# Substitutions in a minibinder against a grapevine cysteine proteinase inhibitor

The target is a cysteine proteinase inhibitor from Vitis vinifera.

Target sequence: MAQVQPYRNMAPLKLDGANTQIDLGGKITTLESKLWTPNHDEDLLQLLGMFSVMEHNREKGCSLKFVNTYEGWYQTLPQNRGTLHKIHLVATDKGVPGNYEACVWEKNCTQDWKKMNLPLDAHLMKIHLELVYFIRLCPEIEPRA

Starting binder: MKKKKKRFRKYISFRAIYFLERFLQSFDDNDEGDENGEQFKKIARNLYRRYRKNAGRSSKSDRFFKILKYLR

All structures and statements about binding here come from computation, and none has been measured in an experiment.

(1) R9H/Q39Y scores below the starting design, which remains the incumbent. Binder R9 has no stable contact, while Q39, in helix 2, rests against target M50. Tyrosine may be too bulky there, but the mutant cannot be placed reliably on the target, so the cause is uncertain.

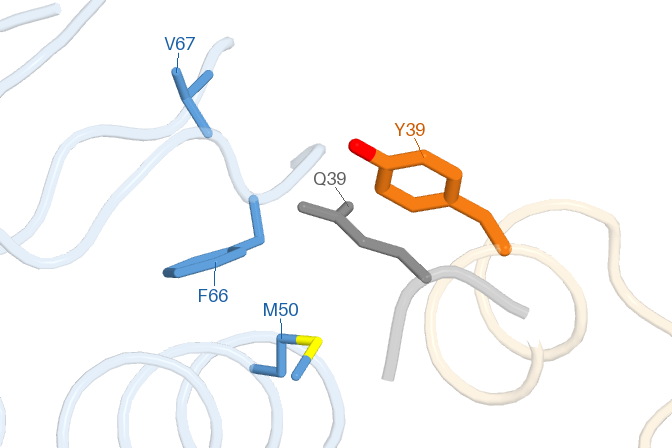
Q39Y near target M50, F66 and V67, with the old side chain gray, the new one orange and target residues blue. Only one of the repeated predictions is pictured each time, with dashes for its possible hydrogen bonds; the text goes by what most predictions agree on, which may be fewer bonds.

(2) Y11P/F23L/R63E has lower predicted affinity than the incumbent and no dependable binding geometry. Of the three original residues, only F23, in helix 1, steadily engages the target, at F51 and M54. Leucine may cover that hydrophobic patch less well, although the proline or the charge reversal could also be responsible.

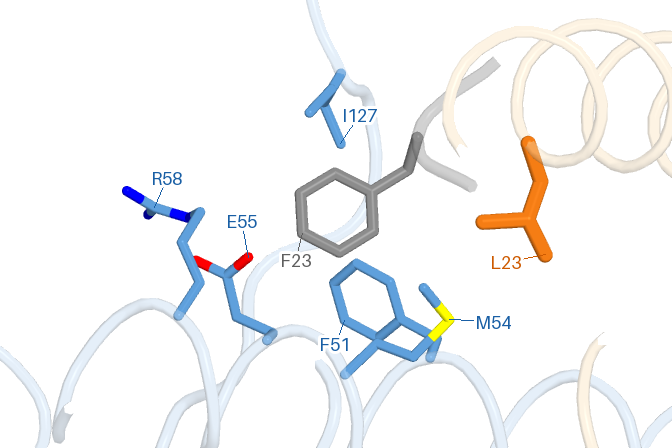
F23L, overlaid on the earlier pose, near target F51, M54 and I127.

(3) F19V/I43F is predicted to boost binding and becomes the incumbent. In helix 1, V19 meets target L44 and L47, whereas phenylalanine met target L129. In helix 2, F43 keeps target Q46 and L47 and also reaches target D43 and M50. The binder repositions: Q39 gains a hydrogen bond to the backbone of target F66, and E35 loses its salt bridge to target K65. Shrinking one side chain while enlarging the other plausibly seats both helices better around the target helix.

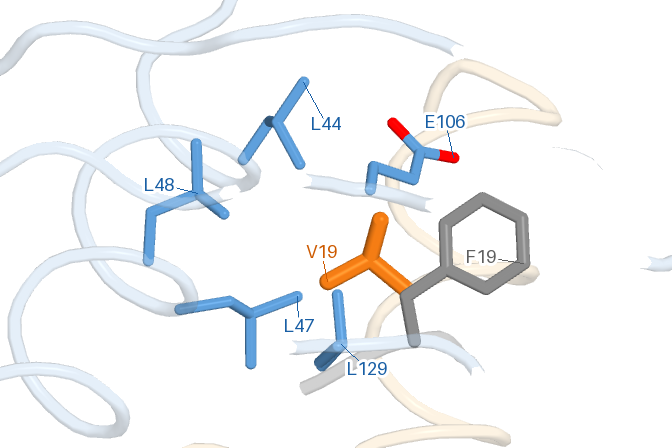
F19V near target L44, L47 and L129.

(4) V19G/E21F scores below the incumbent. Glycine gives up valine's packing against target L44 and L47, and F21 loses the marginal contacts of glutamate. The binder moves, and R15 loses a hydrogen bond to target T83. Glycine probably leaves a gap and may also destabilize helix 1.

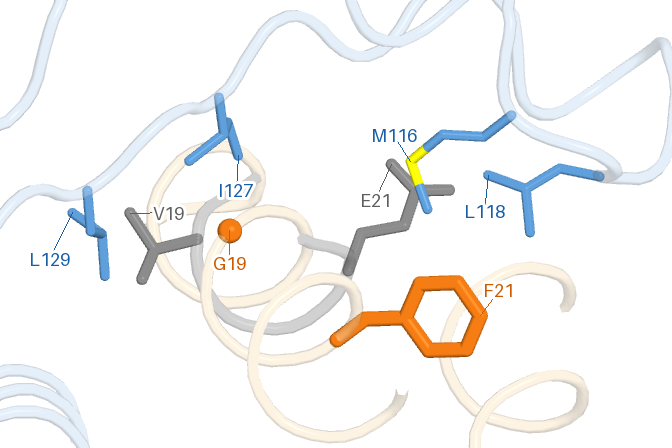
V19G/E21F near target M116, L118, I127 and L129.

(5) L20F/F43P is predicted to diminish binding sharply, and no reliable complex emerges. Proline removes the ring that spans target D43, Q46, L47 and M50, and probably distorts helix 2. Phenylalanine at binder position 20 may also crowd target L47, where leucine rested.

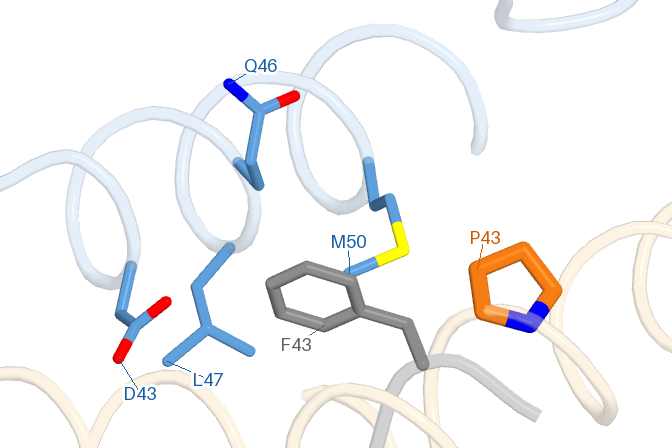
F43P near target D43, Q46, L47 and M50.

(6) F27I/N36L/Q39L scores far below the incumbent, with its placement unresolved. Binder N36 normally hydrogen-bonds to the backbone of target L64 and F66, and Q39 to that of target F66. Leucine side chains cannot make these bonds, a likely reason for the drop, though replacing F27 against target M54 may contribute.

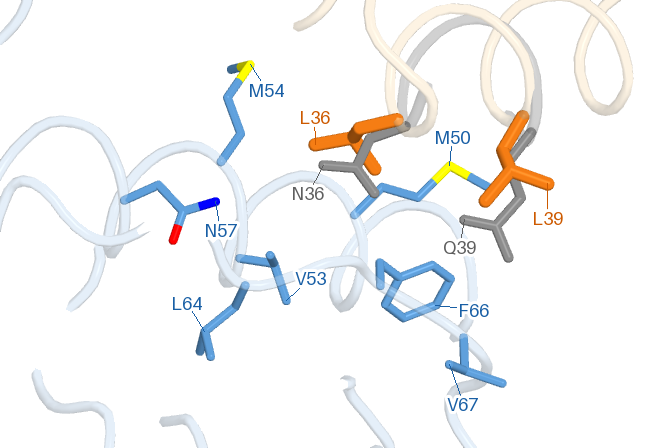
N36L/Q39L near target M50, M54, L64 and F66.

(7) A16S/Q25L/S26T leaves predicted affinity about the same, and the incumbent stays. In helix 1, S16 exchanges packing on target L44 for hydrogen bonds to that residue's backbone and to target D41. L25 moves from target D121 and A122 to target W113 and L118, and T26 settles against target A122 and M125. Lost backbone hydrogen bonds to target A122 and F66 may offset these gains.

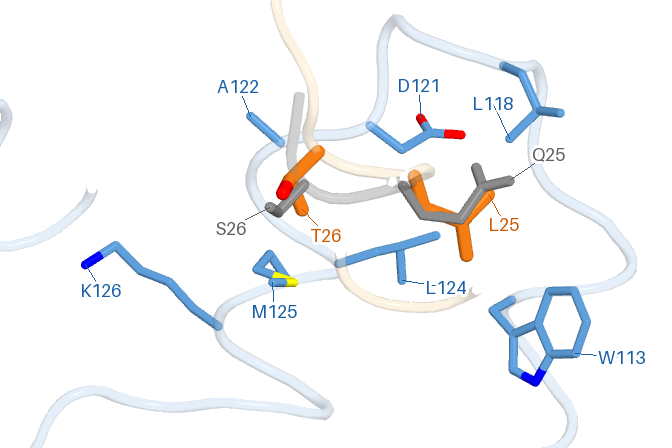
Q25L/S26T near target W113, L118, A122 and M125.

(8) Y18W/R22F/F23N scores roughly level with the incumbent and is not retained. In a shifted pose, W18 loses tyrosine's packing on target T110 and W113, while F22 picks up target C109 and W113 but cannot hydrogen-bond to target H128. N23 leaves target M50, F51 and M54 for target H128 and L129. Helix 1 appears to trade contacts without net benefit.

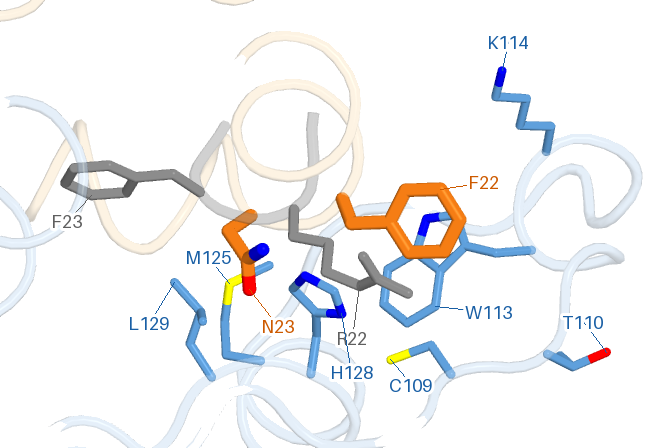
R22F/F23N near target C109, W113, H128 and L129.

(9) With I12V/L20A/F23I, predicted affinity is higher, and this mutant becomes the incumbent. Loop position 12 still only grazes target D43, and A20 keeps leucine's contact with target L47. I23 retains target F51 and exchanges target M50 and M54 for target L47 and L129. As the pose adjusts, binder F40 reaches target M54. Smaller nonpolar side chains may let the helices nest more closely, though no single substitution can be credited.

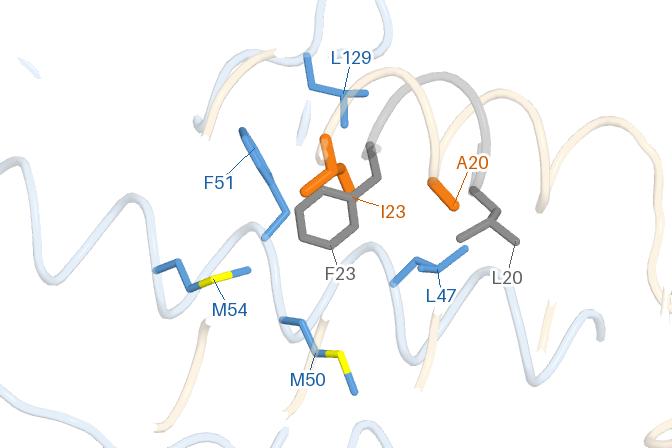
L20A/F23I near target L47, M50, F51, M54 and L129.

(10) Y11K/F14S/F27V has little effect on predicted binding and is not carried forward. Loop position 11 stays at the fringe of target D43, S14 loses phenylalanine's contact with target W113, and V27 only brushes target M54, where F27 packed. Neither phenylalanine seems essential.

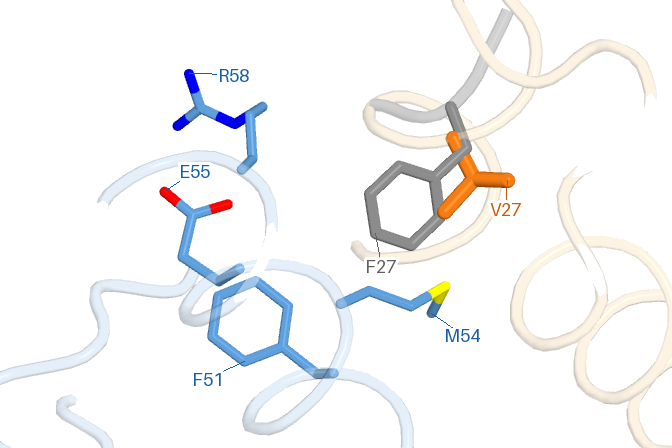
F27V near target F51, M54, E55 and R58.

(11) R15Y/I23V scores below the incumbent. R15, in helix 1, lies against target L44, hydrogen-bonds to target T83 and forms a salt bridge with target E106. Tyrosine keeps the packing and hydrogen-bonds to target E106, but loses the charge pair and target T83. V23 retains only target F51, and the shifted binder loses the bond from Q39 to target F66. Either substitution could explain the decline.

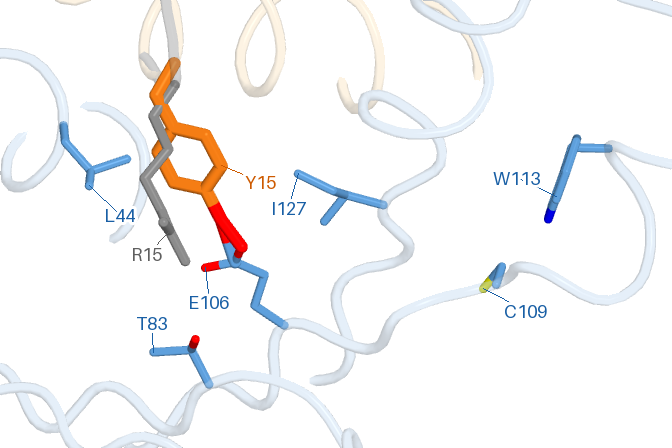
R15Y near target L44, T83 and E106.

(12) Y18L/F27V/K60L scores above the incumbent and replaces it. In helix 1, L18 contacts target I127, whereas tyrosine lay against target W113 and L124. V27 keeps target M54, and loop residue L60 has no stable partner. The pose changes, adding R15 packing against target E106 but separating I23 from target L129 and breaking the R22 hydrogen bond to target H128. Since F27V also appears in the neutral mutant 10, a better fit of L18 is a plausible but unisolated cause.

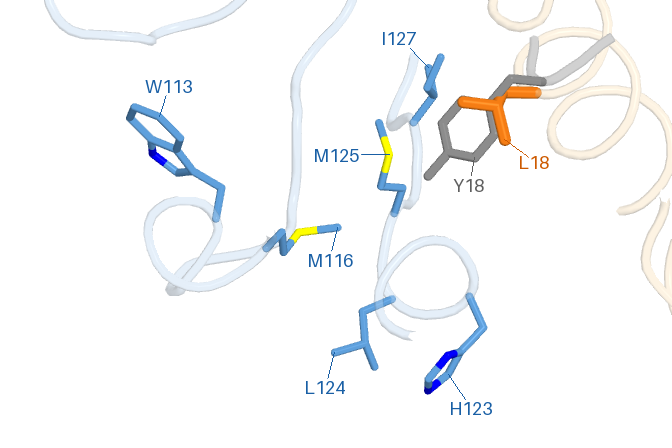
Y18L near target W113, L124 and I127.

(13) M1F/R7Q/Y11P is predicted to diminish binding. These positions in the binder's N-terminal loop make no lasting target contact before or after substitution. Binder Q39 loses a hydrogen bond to target K65, but local contacts do not explain the result.

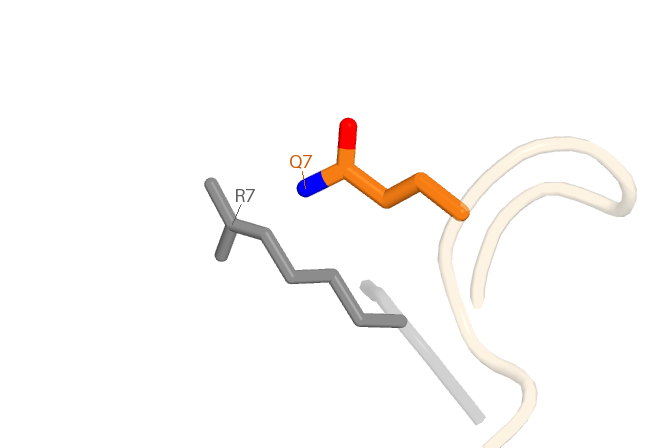
R7Q, with no target residue close enough to be drawn.

(14) For R15S/A55N, predicted affinity is lower than the incumbent's. Serine reaches neither target T83 nor E106 and scarcely meets target L44, while loop position 55 stays off the interface. Losing the long, charged arginine is the likely cause, and a new hydrogen bond from binder R63 to the backbone of target M125 does not compensate.

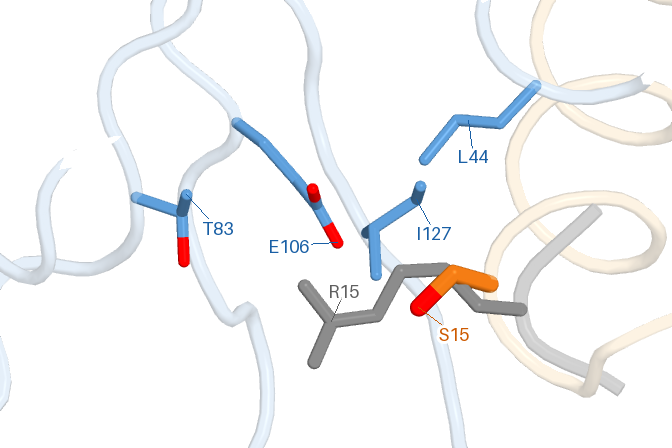
R15S near target L44, T83, E106 and I127.

(15) M1F/R15S/N30R scores below the incumbent. Position 1 remains out of contact, and S15 touches target W113 in place of arginine's partners. R30, in helix 1, packs against target M54 and R58 and bonds to the backbone of the former, but brings two positive charges together. That repulsion and the missing salt bridge to target E106 may outweigh the added packing.

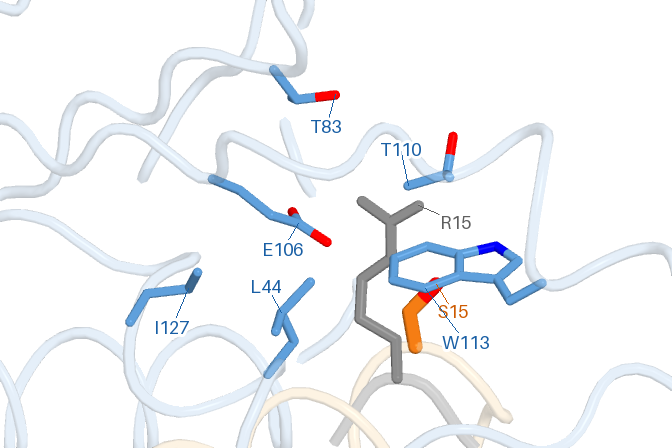
R15S near target L44, T83, E106 and W113.

(16) R15L/A16L/R50Y has much lower predicted affinity and yields no trustworthy pose. It removes the salt bridges from R15 to target E106 and from R50, in helix 2, to target D43. It also enlarges position 16 beside target L44 and L47. Lost charge pairing and crowding are both plausible causes.

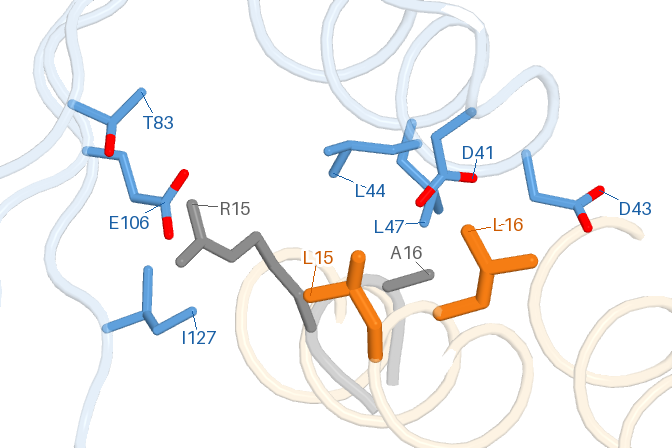
R15L/A16L, overlaid on the earlier pose, near target L44, L47, T83 and E106.

(17) R9F/V19W/R63N scores far below the incumbent. F9 loses the salt bridge that R9 now makes with target D43, and N63 gives up only glancing contacts. W19 leaves target L47 and I127 and extends to target L48, H85, V104, E106 and L129, while R15 no longer packs against target E106. Despite its broad contacts, tryptophan may be too large for this site, though the lost charge could matter too.

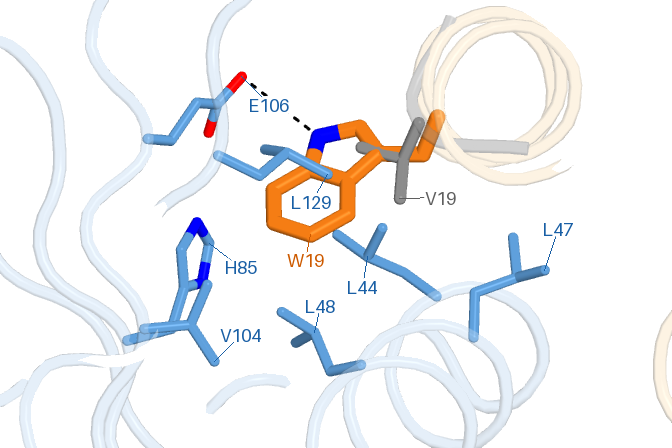
V19W near target L44, L48, H85, V104 and E106.

(18) R7Q/N30R is predicted to diminish binding. Position 7 has no steady contact either way. Whereas N30 only skims target R58, arginine presses against it and bonds to the backbone of target M54. Charge repulsion would fit both this result and mutant 15, but R7Q also occurs in the lower-scoring mutant 13.

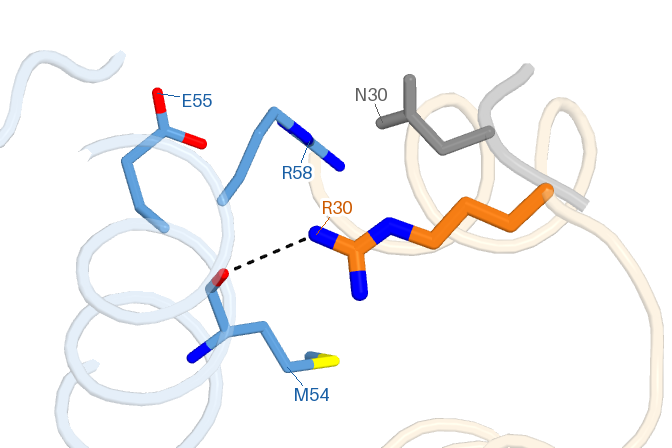
N30R near target M54, E55 and R58.

(19) K2L/F8Y/R9K has lower predicted affinity than the incumbent. Position 2 stays away from the target, and Y8 only grazes target E42. Lysine preserves the charge of R9 but not its salt bridge to target D43, suggesting that arginine's reach or geometry matters. Binder Q39 also loses its bond to target K65, while R63 gains one to the backbone of target A122.

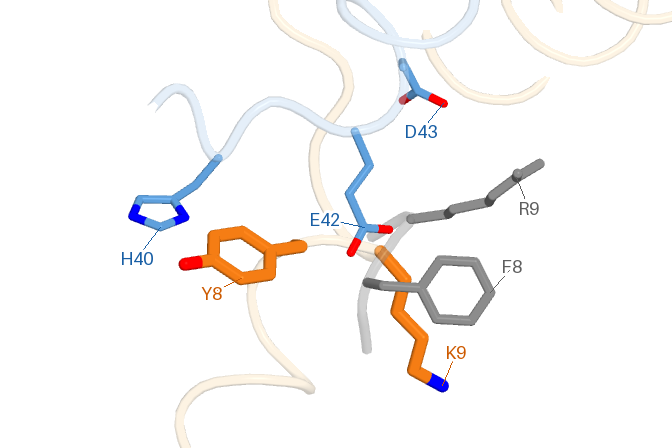
F8Y/R9K near target H40, E42 and D43.

The best design is mutant 12, which carries I12V/Y18L/F19V/L20A/F23I/F27V/I43F/K60L, accumulated through mutants 3, 9 and 12. Its predicted affinity is far higher than the starting binder's, and its interface is modelled with confidence.

Final binder: MKKKKKRFRKYVSFRAILVAERILQSVDDNDEGDENGEQFKKFARNLYRRYRKNAGRSSLSDRFFKILKYLR

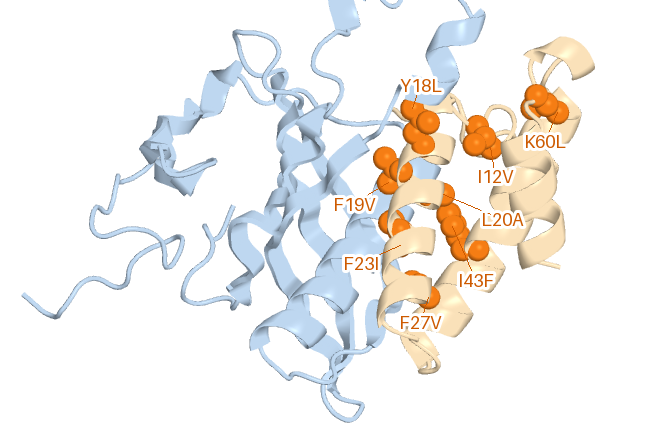
The final complex, with the target pale blue, the binder pale orange and side chains that differ from the start as orange spheres.

The predictions favor a binder that covers the hydrophobic helical face formed by target L44, L47, M50, F51 and M54, along with nearby target I127. Binder helix 1 does this with small or medium aliphatic residues (L18, V19, A20, I23 and V27), and helix 2 with the aromatic rings of F40 and F43.

Around this core, the favored designs keep specific polar partners. Binder R15 pairs with target E106 and T83, binder R9 and R50 with target D43, and binder S13 with target D41. The amides of binder N36 and Q39 hydrogen-bond to the target segment from L64 to F66, chiefly through its backbone.

The predictions disfavor replacing those arginines or amides, putting glycine or tryptophan at binder position 19, introducing proline into helix 2, or placing a positive charge beside target R58. Extra contacts alone do not ensure higher predicted affinity. Because every mutant combines substitutions, these preferences for individual positions remain inferences.